# A nanobody against a Nocardia DUF397 protein

The binder covers a helix and neighbouring loops on a DUF397 domain-containing protein from Nocardia, a surface where acidic side chains surround hydrophobic ones. All structures and binding outcomes here are model outputs, not measurements.

Target sequence, possibly a single domain: MRSKWFKSSFSGSEHTCVEVRFAGDLVLVRDSKYLRDASNDPAAQPVIEVAAELWQVFLDLATGVEQGVFDGVPSVEVKGDGRVVLRAEDGTVLAYTSGEWDAFIAGIRSAEFCLVA

Starting nanobody: QVQLVESGGGLVQAGDSLRLSCAASGRTLSFYASGWFRQAPGKERERVASIELPGGRTDYADSVKGRFTISRDNAKRTLYLQMNTLKPEDTAVYYCAARASLKKDYWGQGTQVTVSS

Numbering is sequential along each chain, not by an antibody scheme. Each design mutates the parent sequence, the best so far, and is compared with it.

## L29R and L102K

The variant with L to R at position 29 (CDR1) and L to K at position 102 (CDR3) is predicted to enhance affinity. Binder L29 only rests against target D71, whereas arginine forms salt bridges with target D71 and E89, touches V69 and hydrogen-bonds to the F70 backbone. Binder K102 trades packing against target E53 and L54 for a salt bridge with E53. Both add positive charge beside acids, and either could explain the gain. This becomes the parent sequence.

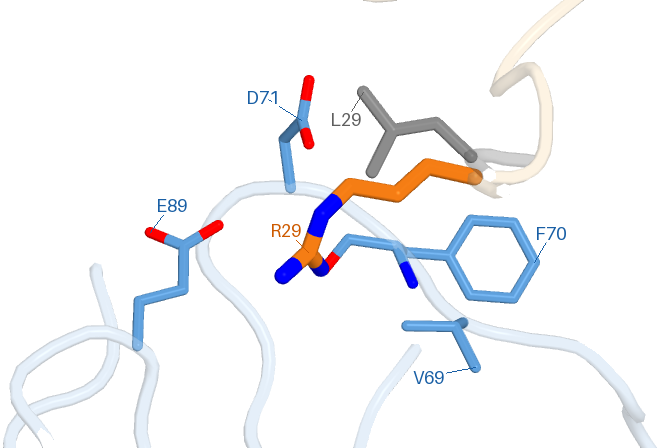
L29R beside target V69, F70, D71 and E89, with the old side chain gray, the new one orange and target residues blue. Throughout, dashed lines are the polar contacts of just the one model drawn; the text follows the consensus of the predictions, so the two can differ.

## R27H, Y32L and K102L

The next design changes R to H at position 27 and Y to L at position 32, both in CDR1, and K to L at position 102. The predicted outcome is an improvement. Binder position 27 loses its salt bridge with target D71. Position 32 keeps target L54 and F70 but drops a hydrogen bond to the D71 backbone. Position 102 returns from its salt bridge to packing against target E53 and L54, and binder N74 loses its hydrogen bond to target E66.

Leucines may fit the hydrophobic patch well enough to outweigh these polar losses, though no mutation is isolated. All three carry forward.

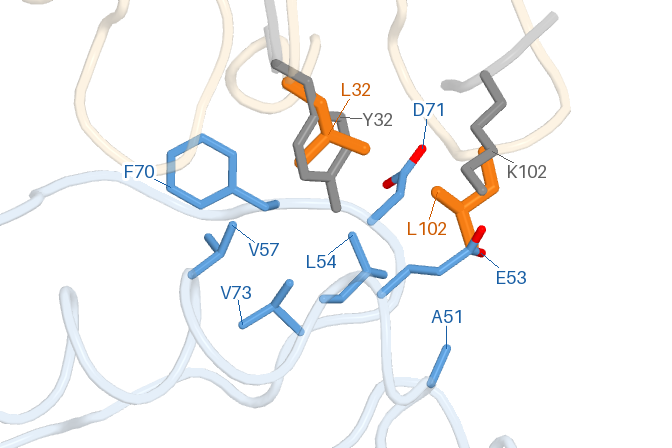
Y32L and K102L near target E53, L54, F70 and D71.

## R29Y and L53F

With R to Y at position 29 and L to F at position 53 (CDR2), the modelled interface binds far worse. The complex cannot be placed reliably, so the new contacts are unknown. Tyrosine lacks the charge that pairs binder R29 with target D71 and E89, and phenylalanine may crowd the spot where binder L53 meets target E66 and F70. The parent sequence stays.

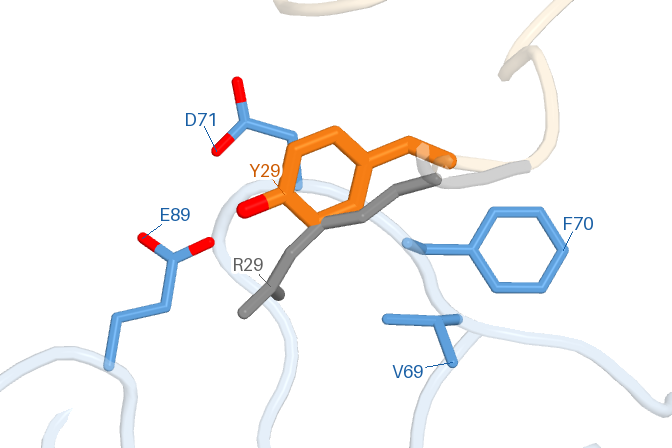
R29Y with target V69, F70, D71 and E89.

## S30D and G56R

Combining S to D at position 30 (CDR1) with G to R at position 56 (CDR2) raises predicted affinity. Binder D30 keeps serine's backbone pairing with target V69 and its contact with F70, adding another hydrogen bond to the V69 backbone. Binder R56 forms a salt bridge with target E66, where glycine made no lasting contact. Binder L53 also gains target V57, and binder S101 gains target D71. Both mutations join the parent sequence, with the credit undivided.

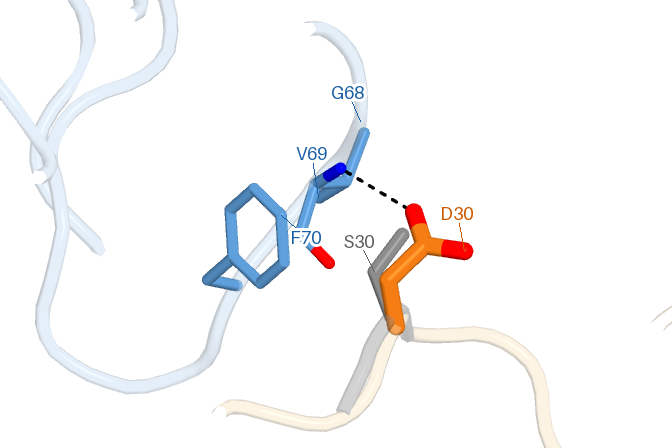
S30D alongside target G68, V69 and F70.

## F31L and L53I

The binder receives F to L at position 31 (CDR1) and L to I at position 53. Predicted binding declines steeply, leaving no trustworthy arrangement. Binder F31 only grazes target F70, but may support its own loop. Binder L53 lies against target V57, E66 and F70, where isoleucine's earlier branching could fit poorly. Neither mutation is kept.

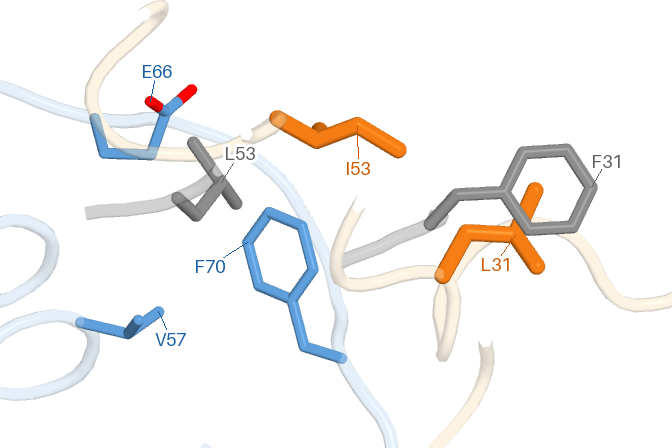
L53I and F31L laid onto the earlier design's pose, with target V57, E66 and F70.

## D30L, F31M and L53D

With D to L at position 30, F to M at position 31 and L to D at position 53, the interface is expected to bind far worse. The docking is too uncertain to read. Binder position 30 loses its polar side chain and position 31 its ring, while position 53 would put an acid near target E66 and hydrophobic V57 and F70. Any of these could contribute, and all are dropped.

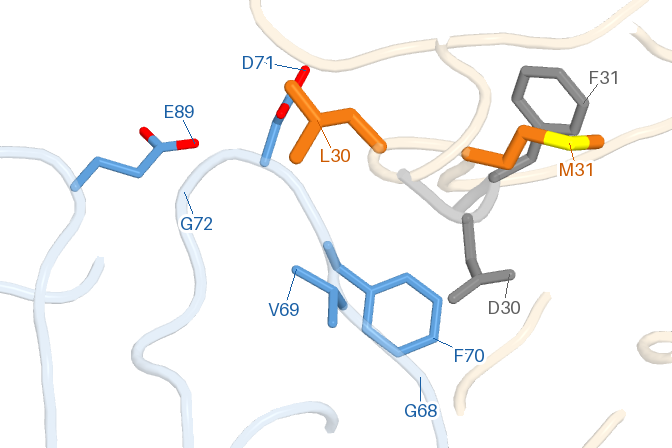
D30L and F31M laid onto the earlier design's pose, near target V69, F70 and D71.

## T28K

The variant with T to K at position 28 (CDR1) is predicted to enhance affinity. Neither side chain holds a contact with the target, so contacts do not explain this. Long-range attraction to the acidic surface is one possibility. K28 enters the parent sequence.

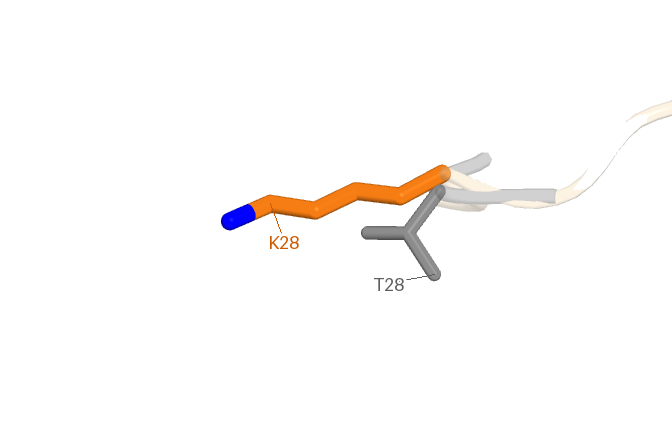
T28K, with no target residue close enough to draw.

## L53I

A single mutation is made, L to I at position 53, and predicted binding declines. Isoleucine retains target V57 and F70 but no longer reaches E66, suggesting that leucine's shape matters beyond its hydrophobicity. The loss is milder than when this mutation accompanied F31L, hinting that binder F31 matters too. Leucine stays.

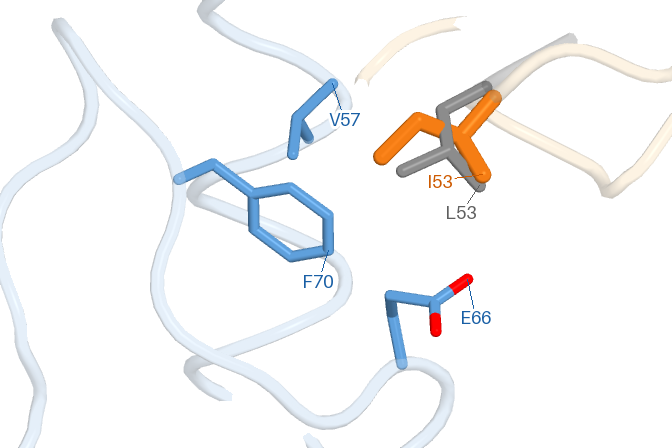
L53I among target V57, E66 and F70.

## D30Y, R99G and L102I

For D to Y at position 30, R to G at position 99 (CDR3) and L to I at position 102, modelled binding is far worse. No dependable complex emerges. Tyrosine adds bulk beside target V69, and isoleucine reshapes the side chain facing target E53 and L54. Binder R99 has no persistent target contact, though glycine could loosen CDR3. The cause is unresolved, and the design is discarded.

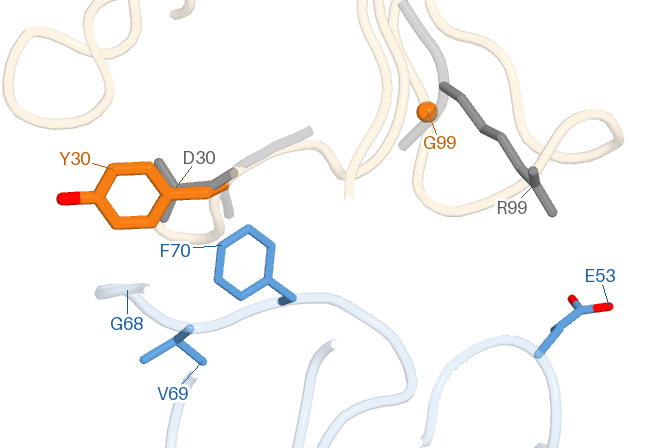
D30Y and R99G with target E53, G68, V69 and F70.

## D30G and P54R

Pairing D to G at position 30 with P to R at position 54 (CDR2) lowers predicted affinity. Glycine keeps only the backbone pairing with target V69. Binder P54 lies against target Q56 and V57, whereas arginine meets target E53 and L54 without a salt bridge.

Binder L53 loses target V57, and binder R56 switches from target E66 to D60. Framework R72 and N74 of the binder engage target E66, apparently without compensating for the rearrangement. The parent sequence stands.

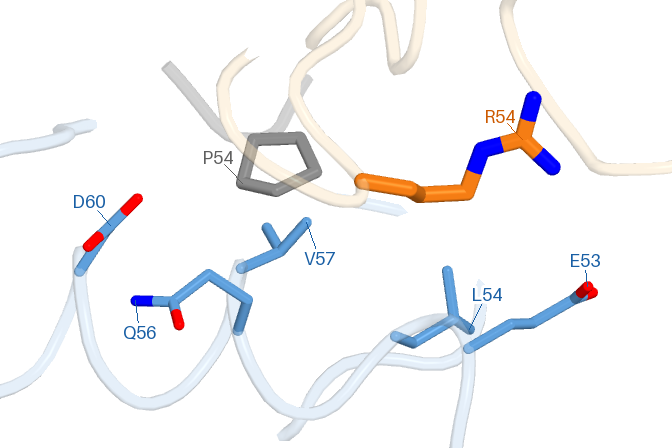
P54R beside target E53, L54, Q56, V57 and D60.

## R29F and D30P

The mutations are R to F at position 29 and D to P at position 30. The computed outcome is a large decline, with the binder's placement unresolved. Phenylalanine cannot form salt bridges with target D71 and E89, and proline lacks a backbone NH, which could disrupt pairing with target V69. Both are rejected.

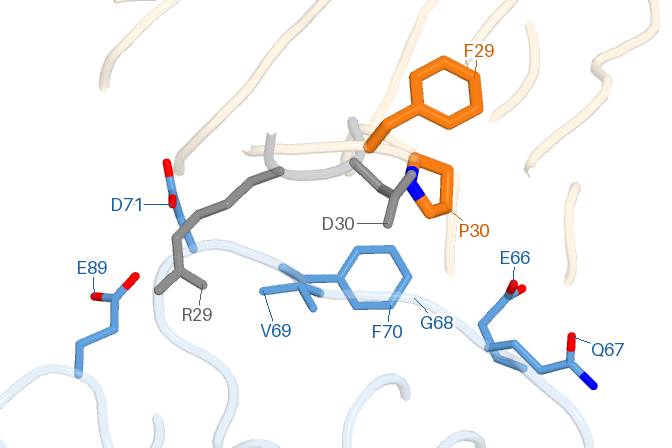
D30P and R29F near target V69, F70, D71 and E89.

## D30S and R57S

With D to S at position 30 and R to S at position 57 (CDR2), the interface is predicted to bind worse. Binder S30 keeps the backbone pairing and target F70 but loses the additional hydrogen bond to target V69, and binder L53 slips off target V57. Binder position 57 has no stable contact either way, although its lost positive charge might matter. Neither carries forward.

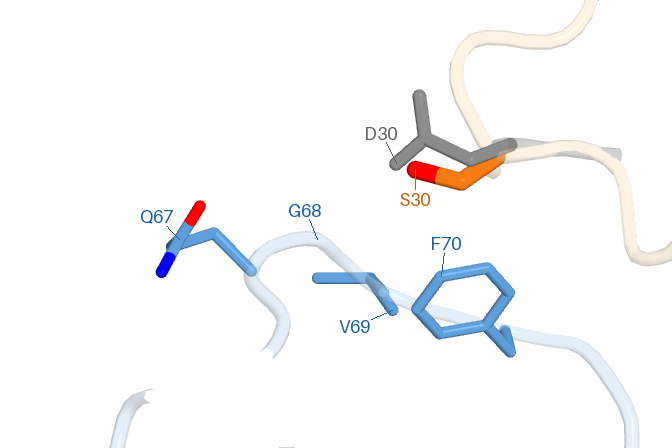
D30S alongside target Q67, G68, V69 and F70.

## R56Q and S101N

The variant with R to Q at position 56 and S to N at position 101 (CDR3) has lower predicted affinity. Binder Q56 reduces the salt bridge with target E66 to a neutral hydrogen bond. Binder N101 keeps serine's contact with target D71 and adds a hydrogen bond. The missing charge plausibly outweighs that addition, though neither is tested alone. The parent sequence is retained.

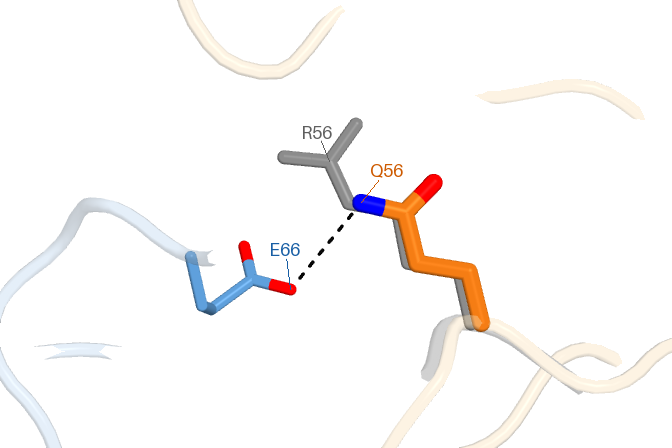
R56Q facing target E66.

## D30K and R56Y

This design changes D to K at position 30 and R to Y at position 56, and predicted binding falls. Binder K30 takes over the salt bridge with target E66 and reaches Q67 and G68, keeping the backbone pairing with V69. Binder Y56 leans on target E66 and hydrogen-bonds to it. However, binder L53 loses target V57 and E66, and binder R29 packs less against target D71. The new contacts seem to cost existing ones, and both mutations are dropped.

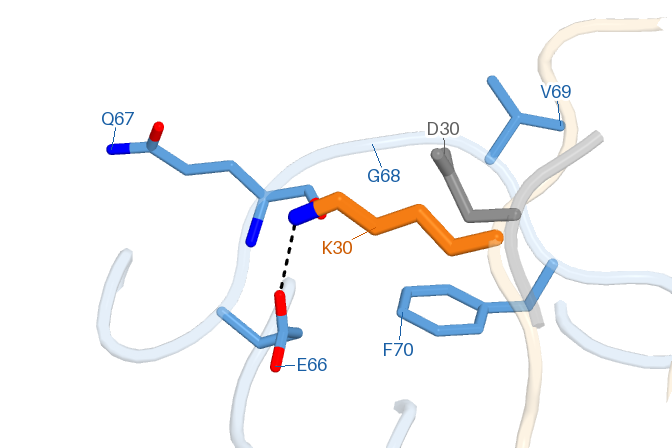
D30K with target E66, Q67, G68, V69 and F70.

## R29F, D30S and L53V

With R to F at position 29, D to S at position 30 and L to V at position 53, the modelled interface binds far worse. Binder F29 contacts target V69, F70, D71 and E89 but forfeits arginine's salt bridges. Binder S30 and V53 preserve their predecessors' contacts, and binder R72 gains a salt bridge with target E66. Lost charge at position 29 is the most visible explanation, though not an isolated one. The parent sequence stays.

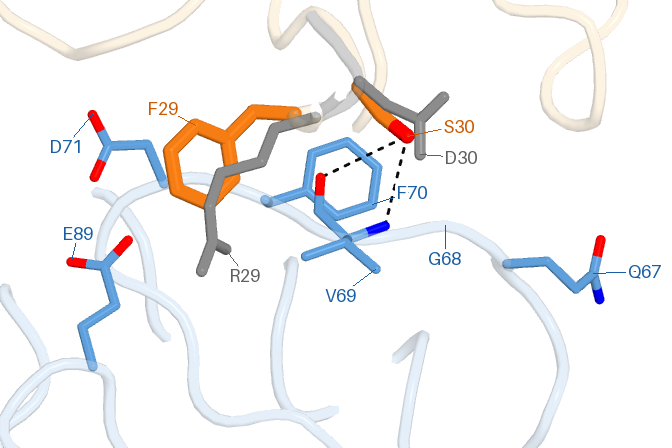
R29F and D30S near target V69, F70, D71 and E89.

## D30T

The variant with D to T at position 30 is predicted to lower affinity sharply. Threonine reproduces aspartate's contacts with target V69 and F70, while binder L53 loses target V57. A subtle shift in seating is possible, but the contacts do not explain so large a drop. Aspartate stays.

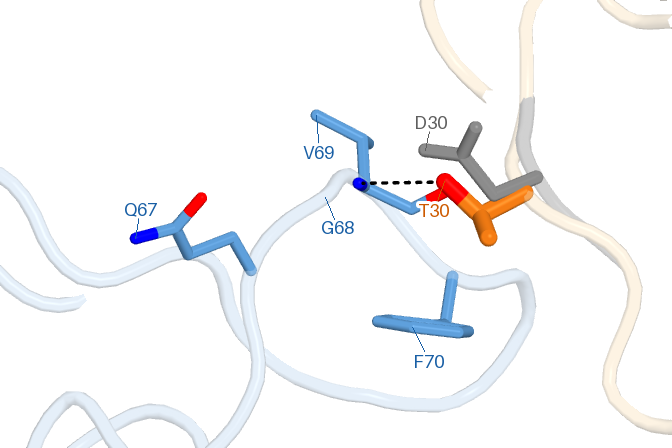
D30T beside target Q67, G68, V69 and F70.

## What this target wants

The best design is the parent sequence produced by T to K at position 28. It differs from the start by H27, K28, R29, D30, L32 and R56, and is predicted to bind far better, with a confidently modelled interface.

Final nanobody: QVQLVESGGGLVQAGDSLRLSCAASGHKRDFLASGWFRQAPGKERERVASIELPGRRTDYADSVKGRFTISRDNAKRTLYLQMNTLKPEDTAVYYCAARASLKKDYWGQGTQVTVSS

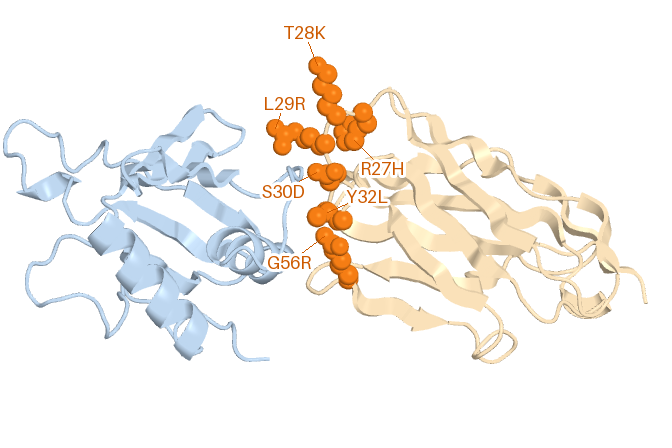
The final complex, with the target pale blue, the binder pale orange and side chains that differ from the start as orange spheres.

The predictions favor positive charge against the acidic rim: binder R29 for target D71 and E89, and binder R56 for target E66. Lysine at binder position 28 helps without direct contact. Binder position 30 pairs with the target V69 backbone and fares best as aspartate.

In the centre, they favor binder L32 against target L54 and F70, binder L53 against target V57, E66 and F70, and binder L102 against target E53 and L54. Binder P54 covers target Q56 and V57, and binder S101 meets target D71.

They disfavor threonine at binder position 30 and isoleucine at 53, each tested alone. On evidence from combined mutations, they also argue against aromatics at 29, neutral residues at 56 and replacing binder F31. Added contacts deserve caution when they pull binder L53 away from target V57.